The target is the relaxosome protein TraM from Vibrio.

Target sequence: MSSNQEHIAFKISGHILDIIKETSTKEGISSNLAAKKLLTDFIEKDALINDLTITMLKSSVRQLTIVQRYISTQLGESVAAEVFEKAYEDELEILKSLGVDNG

Starting minibinder: DELRDRYVEKLAEAVRGIRRTQLEQLLVVRAALREADSVSSPEELARVIRRAQRELARLQERIRGYGRQIKEIVAEYKRELAANN

In silico complex, binder last:
């Protein structure tokens, strides 16, 4: 990560300001530091949760690939292919209905 | 033959269990994201994340269980094939 920094300033009111002041009091820090912490924490947590979601999806594919290779090695490619064809029969429809396949 | 079809179906059911559990894991993450949007404090967010992490771990152990089941089914099928030769 680059060490470049910029000064950013803006005014906040209403419910968001209430949250900032609550955080300032709980953490024992200035309102400016509380706002910076909340913004940084939100961006980092949002990115982390999205990354975990993508990583979980990719891991799911890897897990099934390992299982398919295991079955193919032990019982042959024809058996493995049939097993996965049967297991997949309704999976794409379920994924579409949940919105998971739109990447 | 009938033996092969039986074990293919047993294996497919176990693989289907893994896929369904992985979808449950994804839904846990999505629910955690939605709950996180509605909480107003770092303490509440931490509780949301911890709860999701515990549920994901439980679901991952279920996936490992299906993996063990697949190994058992493969071993059983191989024994039945040897016995029927």
């Amino acid at each position: 990560m680059s060490s470049n920094q910029e000064h950013i300033a803006f005014k906040i009111s209403g419910h968001i300001l209430d949250i900032i002041k609550e955080t300032s009091t709980k953490e024992g820090i200035s309102s400016n530091l509380a706002a910076k912490k909340l913004l940084t924490d939100f961006i980092e947590k949002d990115a982390l949760i999205n990354d975990l979601t993508i990583t979980m999806l990719k891991s799911s594919v890897r897990q099934l690939t390992i299982v398919q290779r295991y079955i193919s090695t032990q019982l042959g490619e024809s058996v493995a292919a049939e097993v996965f064809e049967k297991a997949y029969e309704d999976e794409l429809e379920i994924l579409k209905s949940l919105g998971v396949d739109n990447g | 033959d009938e033996l092969r079809d039986r074990y293919v179906e047993k294996l497919a059911e176990a693989v289907r269990g893994i896929r369904r559990t992985q979808l449950e894991q994804l839904l846990v993450v999505r629910a955690a994201l939605r709950e996180a949007d509605s909480v107003s404090s770092p303490e509440e967010l931490a509780r949301v994340i911890r709860r999701a992490q515990r549920e994901l771990a439980r679901l991952q152990e279920r996936i490992r269980g299906y993996g063990r089941q697949i190994k058992e089914i493969v071993a059983e099928y191989k024994r039945e094939l040897a016995a029927n030769n």

Every structure and binding outcome here is predicted from a modeled interface rather than measured.

Q: The first variant changes the binder's Leu26 to Ala, Val29 to Met, Leu33 to Met and Val74 to Ile. Leu26 has no steady partner, while the others rest on the target's Thr53, Ile49 and Tyr70/Gln74/Leu75, respectively. Is this a predicted upgrade or downgrade?

A: Neither; a sideways move. Met29 adds target Leu52 and Met56, and Ile74 adds Ile71, but Met33 makes only glancing contact. Gains and losses may cancel, and the starting design remains the parent sequence.

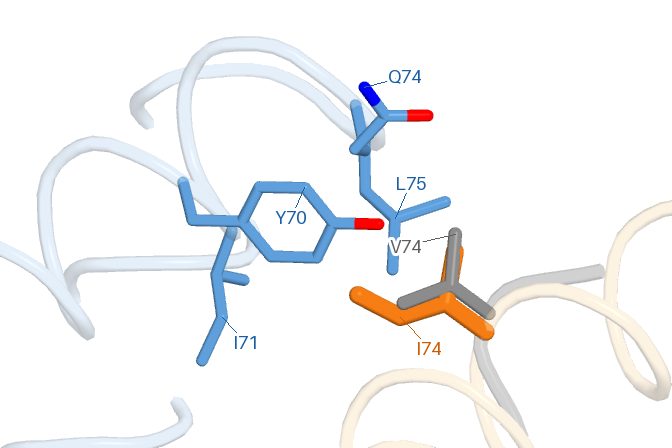
Val74 to Ile beside target Tyr70, Ile71, Gln74 and Leu75, with the old side chain gray, the new one orange and target residues blue. Each close-up shows one of several predicted models, with close polar atoms joined by dashes; the description keeps to bonds found in a majority of the models.

Q: Next come Leu23 to Phe, Gln53 to Arg and Gln60 to Asn. Leu23 touches target Leu95, Gln53 has no steady partner, and Gln60 grazes target Gln63. What is the predicted consequence for binding?

A: Improvement. Phe23 spans target Ile94, Leu95 and Leu98, Arg53 forms a salt bridge with Asp51, and Asn60 hydrogen-bonds to Gln63. Each suits its partner chemically, so any could contribute. This becomes the parent sequence.

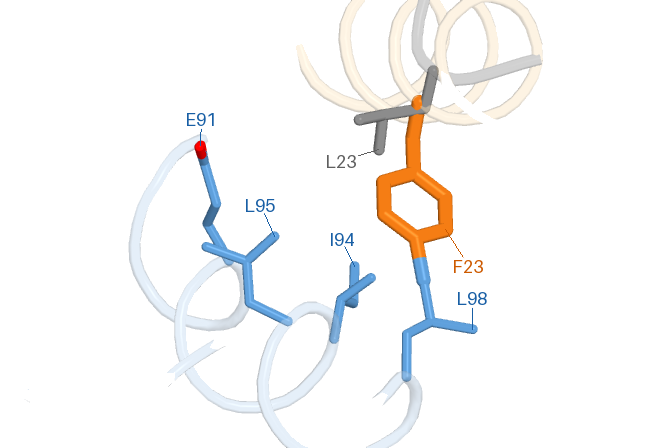
Leu23 to Phe beside target Glu91, Ile94, Leu95 and Leu98.

Q: Around the start of the binder's second helix, take Ser41 to Gly, Pro42 to Ser and Ile49 to Val. Only Ile49 reaches the target, brushing Leu48 and Leu52. Does the variant gain or lose predicted affinity?

A: Neither; it is essentially unchanged. Ser42 hydrogen-bonds to target Glu44 and Val49 settles against Leu48, but these peripheral contacts seem to add little. The edits are dropped.

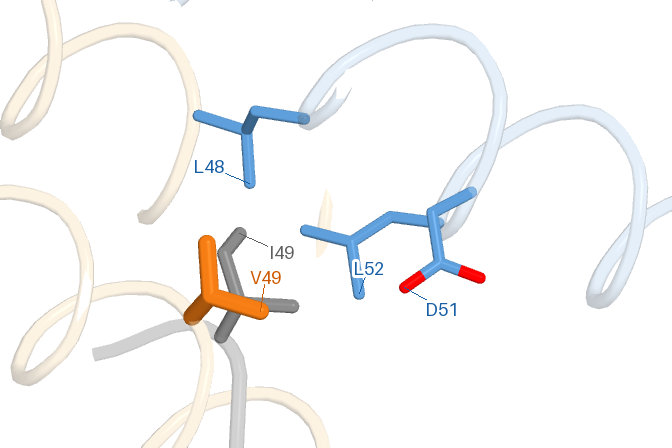
Ile49 to Val beside target Leu48, Asp51 and Leu52.

Q: Consider Val8 to Ile, Arg19 to Met, Arg53 to Phe and Asn60 to Ala. Val8 lies against target Glu82, Val83 and Lys86. Arg19 touches Leu64 and Tyr88 and pairs with Glu91, while Arg53 and Asn60 hold Asp51 and Gln63. How does the modeled interaction change?

A: It is diminished. Met19 spreads onto target Phe84 and Ala87, and Phe53 finds Leu52, but Ile8 leaves Lys86. The salt bridges to Glu91 and Asp51 go, as does Asn60's hydrogen bond, and the added packing probably cannot repay them.

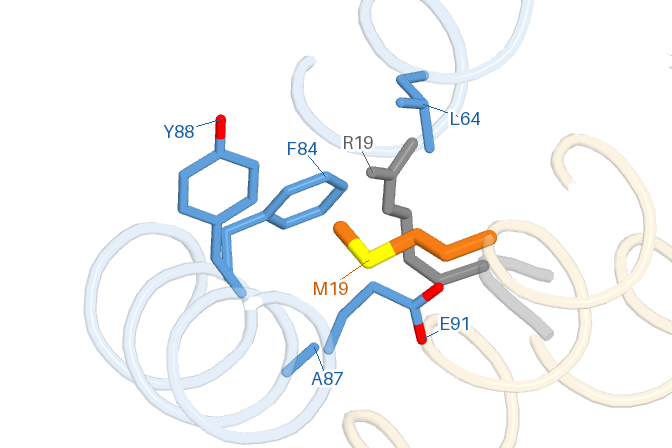
Arg19 to Met beside target Leu64, Phe84, Ala87, Tyr88 and Glu91.

Q: Now take Arg19 to Leu, Leu33 to Gln, Val48 to Ile and Ile49 to Val. Arg19 again starts on target Leu64, Tyr88 and Glu91. Leu33 touches target Ile49, Val48 has no steady partner, and the binder's Ile49 skims Leu48 and Leu52. Is the hold predicted to strengthen?

A: Yes. Leu19 gives up the salt bridge but nestles among target Leu64, Ala87, Tyr88 and Ile94, and the binder's Arg16 pairs with Asp90. The other edits change few contacts. Leucine plausibly suits this mostly nonpolar patch, though its effect is not isolated. All four edits enter the parent sequence.

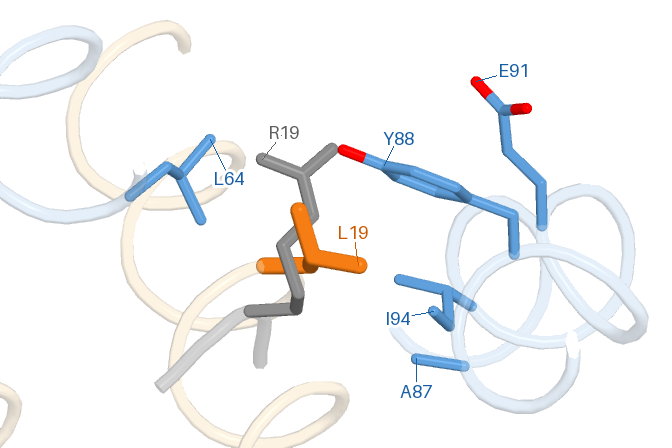
Arg19 to Leu beside target Leu64, Ala87, Tyr88, Glu91 and Ile94.

Q: This variant has Phe23 to Gly, Ser40 to Gly, Arg64 to Asp and Lys71 to Ala. Phe23 covers target Leu95, Leu98 and Val100, Ser40 grazes Lys37 and Asp41, Arg64 has no steady partner, and Lys71 leans on Tyr70. Is it a predicted upgrade or downgrade?

A: Neither, so the parent sequence stays. Ala71 still meets target Tyr70, but Gly23 only brushes Leu98. The contacts do not explain why losing the ring costs so little.

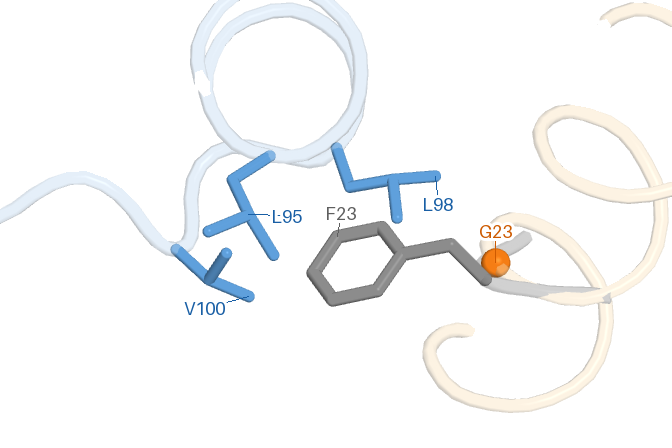
Phe23 to Gly beside target Leu95, Leu98 and Val100.

Q: Phe23 to Gly now comes with Leu26 to Val, Ala31 to Gly and Arg62 to Glu. Besides Phe23 on its nonpolar patch, only Leu26 has a steady target partner, Met56. What is the predicted effect?

A: None. Val26 keeps target Met56 and adds Val100, while Gly31 and Glu62 stay out of contact. The ring again looks dispensable, and nothing is carried forward.

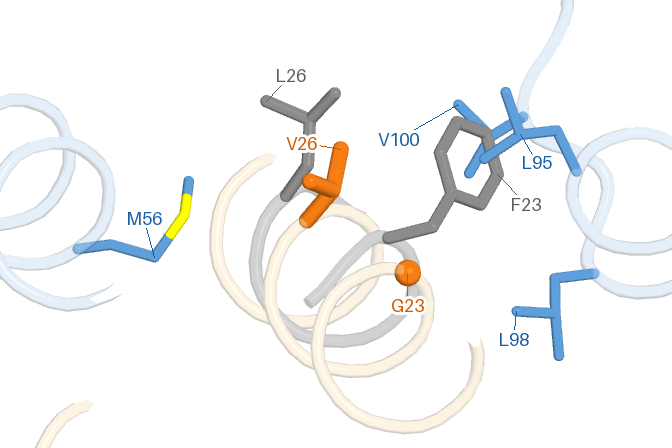
Phe23 to Gly and Leu26 to Val beside target Met56, Leu95, Leu98 and Val100.

Q: Try Ala12 to Ser, Phe23 to Gly, Gln33 to Arg and Val39 to Lys. Ala12 sits on target Lys86 and Ala87, Phe23 on its usual patch and Gln33 on Ile49, while Val39 makes a backbone hydrogen bond with Lys45. Is predicted affinity gained or lost?

A: Neither, and the edits are dropped. Ser12 hydrogen-bonds to the backbone of target Val83, and Arg33 to Asn50, perhaps offsetting contacts lost at binder positions 23 and 39.

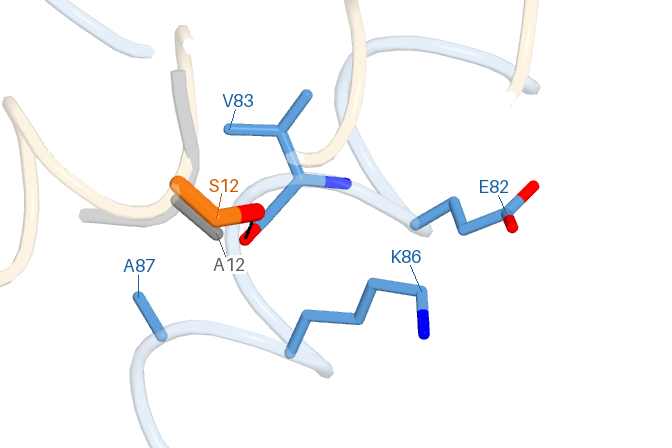
Ala12 to Ser beside target Glu82, Val83, Lys86 and Ala87.

Q: Here the edits are Leu11 to Phe, Ala32 to Ser and Val39 to Thr. Leu11 contacts target Val83, Ala32 skims Ile49 and Leu52, and Val39's backbone bonds to Lys45. What happens to the modeled interaction?

A: It is diminished. Phe11 adds target Leu75 and the other two keep their contacts, yet the binder's Gln22 and Asn60 both lose their hydrogen bonds to Gln63. The bulkier ring may shift how the helices sit.

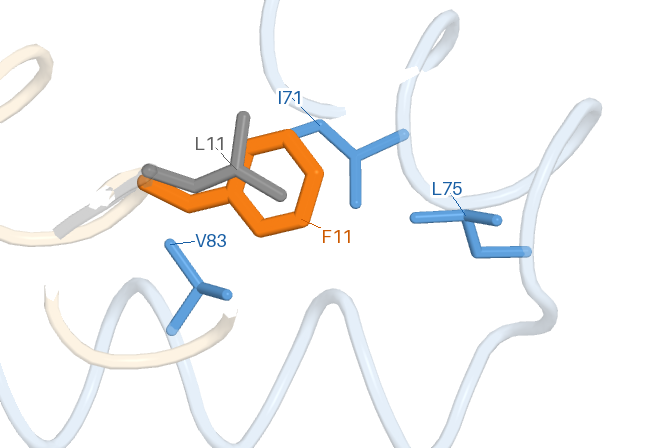
Leu11 to Phe beside target Ile71, Leu75 and Val83.

Q: The first helix receives Arg16 to Phe, Leu19 to Asn, Arg20 to Leu and Leu26 to Asn. Arg16 engages target Asp90, Ala87 and the Lys86 backbone, and Leu19 fills the patch around Leu64. Arg20 grazes Ile94, Ser97 and Leu98, and Leu26 touches Met56. Does predicted binding strengthen?

A: No, it gets much weaker. Phe16 lies on target Asp90, Glu91 and Ile94 but cannot replace arginine's polar bonds. Asn19 turns to Glu91, Leu20 and Asn26 make little or no contact, and both bonds to Gln63 vanish. Mismatched polarity is a likely cause.

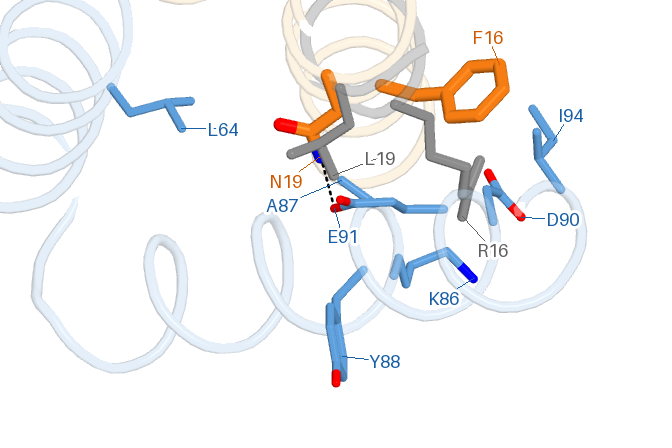
Arg16 to Phe and Leu19 to Asn beside target Leu64, Lys86, Ala87, Tyr88, Asp90, Glu91 and Ile94.

Q: Take Phe23 to Ala, Gln33 to Leu, Arg53 to Phe and Lys71 to Arg. In order, the old residues meet the target's Leu95 patch, Ile49, Asp51 and Tyr70. Is this a predicted upgrade or downgrade?

A: A downgrade. Ala23 keeps only target Leu98, Leu33 and Arg71 keep their partners, and Phe53 trades the Asp51 salt bridge for Leu52. Since even glycine is tolerated at binder position 23, the lost charge pair is the likelier cause.

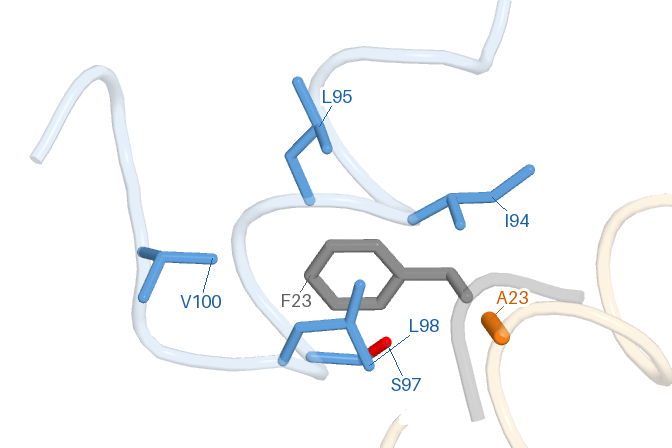
Phe23 to Ala beside target Ile94, Leu95, Ser97, Leu98 and Val100.

Q: Ala12 to Ser and Phe23 to Gly return with Ala46 to Arg. Ala12 rests on target Lys86 and Ala87, Phe23 covers the Leu95 patch, and Ala46 has no steady partner. What verdict describes the predicted effect?

A: None. Ser12 bonds to the backbone of target Val83, Arg46 brushes Leu48, and Gly23 has no lasting contact, suggesting that its patch is optional. The parent sequence stands.

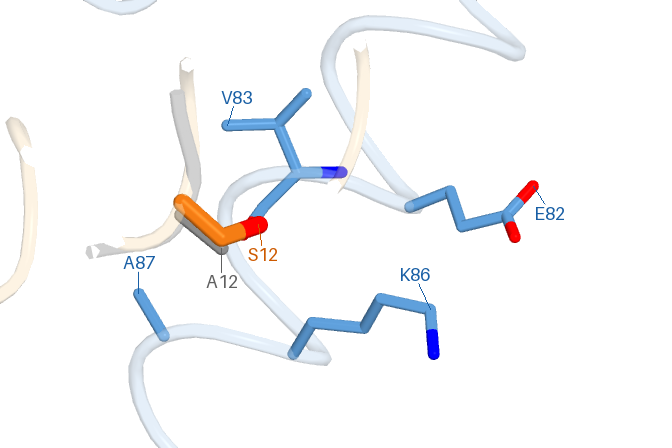
Ala12 to Ser beside target Glu82, Val83, Lys86 and Ala87.

Q: Consider Arg16 to Ile, Arg20 to Met, Asn60 to Asp and Tyr77 to Asp. Arg16 bonds to target Lys86 and Asp90, Arg20 skims the Ile94 region, Asn60 bonds to Gln63, and Tyr77 rests on Leu75. Does predicted affinity rise or fall?

A: It falls sharply. Met20 gains target Ile94, but Ile16 offers only packing, Asp60 switches to Ser59, and Asp77 leaves Leu75. The binder's Gln22 also releases Gln63. Losses at several separate sites probably add up.

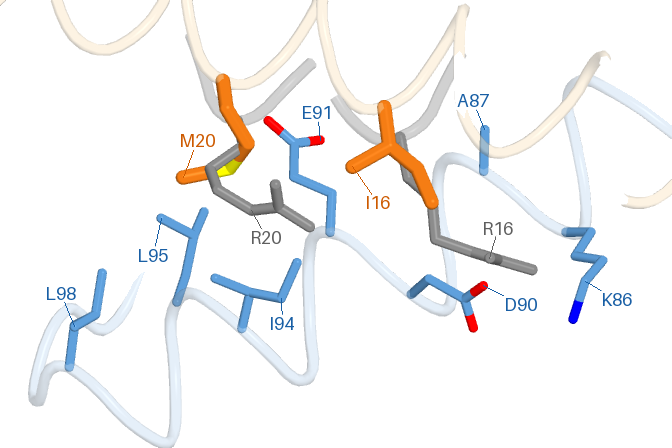
Arg16 to Ile and Arg20 to Met beside target Lys86, Ala87, Asp90, Glu91, Ile94, Leu95 and Leu98.

Q: This variant combines Ala12 to Ser, Leu45 to Ala and Ala46 to Arg. Ala12 touches target Lys86 and Ala87, Leu45 touches Lys45 and Leu48, and Ala46 has no steady partner. How is the modeled interaction altered?

A: It is essentially unaltered, so the edits are dropped. Ser12 again bonds to target Val83. Ala45 gives up Leu48, but Arg46 covers it and pairs with Glu44, possibly an even exchange.

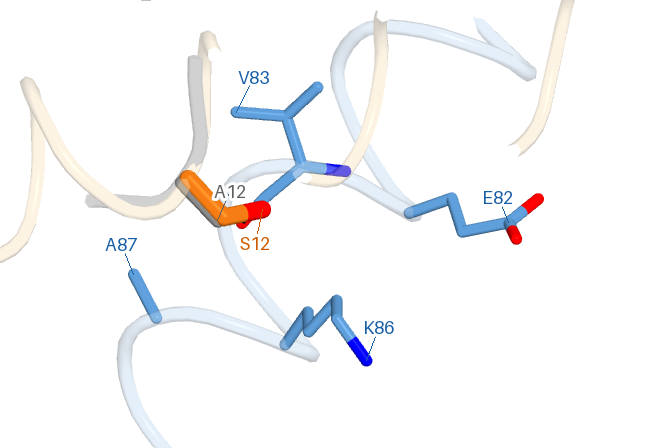
Ala12 to Ser beside target Glu82, Val83, Lys86 and Ala87.

Q: Now come Arg16 to Ala, Gln22 to Leu, Arg53 to Leu and Asn60 to Tyr. The arginines pair with target Asp90 and Asp51. Gln22 bonds to the Ser60 backbone and, like Asn60, to Gln63. Is the hold predicted to strengthen?

A: No, it weakens. Tyr60 keeps a bond to target Gln63 and packs broadly, but Ala16, Leu22 and Leu53 merely touch Ala87, Val61 and Leu52. Nonpolar contact seems a poor substitute for the lost polar bonds.

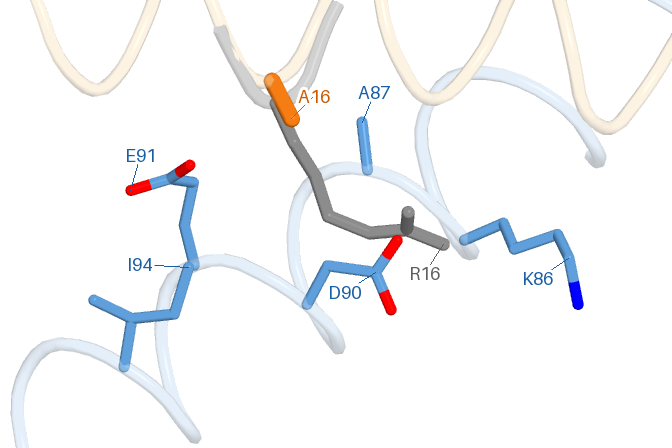
Arg16 to Ala beside target Lys86, Ala87, Asp90, Glu91 and Ile94.

Q: Take Arg4 to Lys, Val15 to Thr, Gln22 to Glu and Leu56 to Val. Arg4 bonds to target Ser78 and Glu82, and Gln22 to Ser60 and Gln63. Val15 lies on Phe84 and Ala87, and Leu56 on Leu52 and Met56. Is it a predicted upgrade or downgrade?

A: A large downgrade. Lys4 keeps only target Glu82, Thr15 brings a hydroxyl to a nonpolar surface, and Val56 hardly reaches its partners. Glu22, lacking an amide donor, loses both hydrogen bonds, and the binder's Asn60 releases Gln63. These modest-looking swaps probably compound.

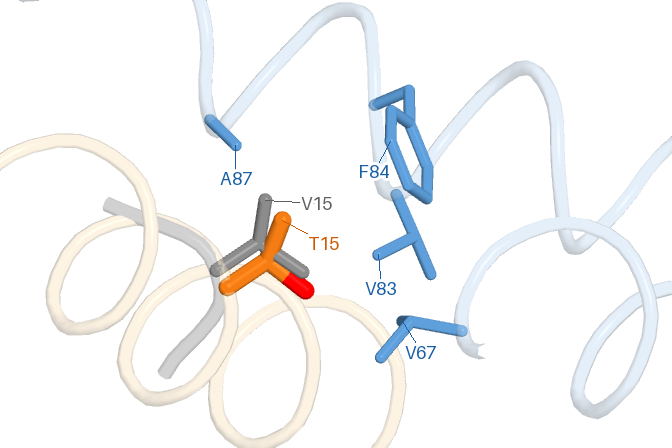
Val15 to Thr beside target Val67, Val83, Phe84 and Ala87.

Q: Consider Phe23 to Leu, Ile63 to Val and Tyr77 to Lys. The old residues rest on the target's Leu95 patch, Gln63 and Leu75, respectively. What is the predicted consequence?

A: Decline. Leu23 covers target Ile94, Leu95 and Leu98, and Val63 keeps Gln63. Lys77 only grazes Leu75, which the binder's Lys78 also leaves, so uncovering that leucine is a plausible cause.

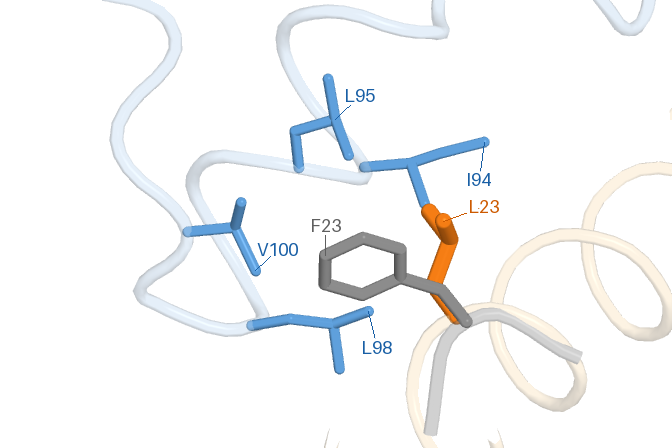
Phe23 to Leu beside target Ile94, Leu95, Leu98 and Val100.

The best design is the fifth variant, predicted to bind better than the start through a confidently modeled interface. It carries Arg19 to Leu, Leu23 to Phe, Leu33 to Gln, Val48 to Ile, Ile49 to Val, Gln53 to Arg and Gln60 to Asn.

Final sequence: DELRDRYVEKLAEAVRGILRTQFEQLLVVRAAQREADSVSSPEELARIVRRARRELARLNERIRGYGRQIKEIVAEYKRELAANN

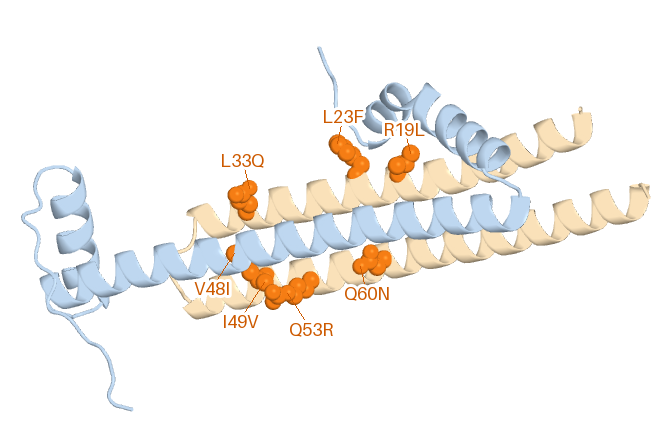
The whole final complex, with the target pale blue, the binder pale orange and side chains that differ from the start as orange spheres.

The predictions favor nonpolar packing secured by well-placed polar bonds, though no edit is tested alone. On the binder, they favor Leu19 in the patch around target Leu64 and Tyr88, Val15 on Phe84, Leu56 on Leu52 and Met56, and Tyr77 on Leu75. They favor arginines at binder positions 4, 16 and 53, facing target Glu82, Asp90 and Asp51, and the amides Gln22 and Asn60 at target Gln63. Every large decline loses both bonds to that glutamine.

Binder positions 12, 23, 33 and 46 appear tolerant. The predictions disfavor variants that make positions 16, 22 or 53 nonpolar, put polar groups at 15 or 19, charge 22 or 77, or add bulk at 11. Extra contacts do not by themselves bring better predicted binding.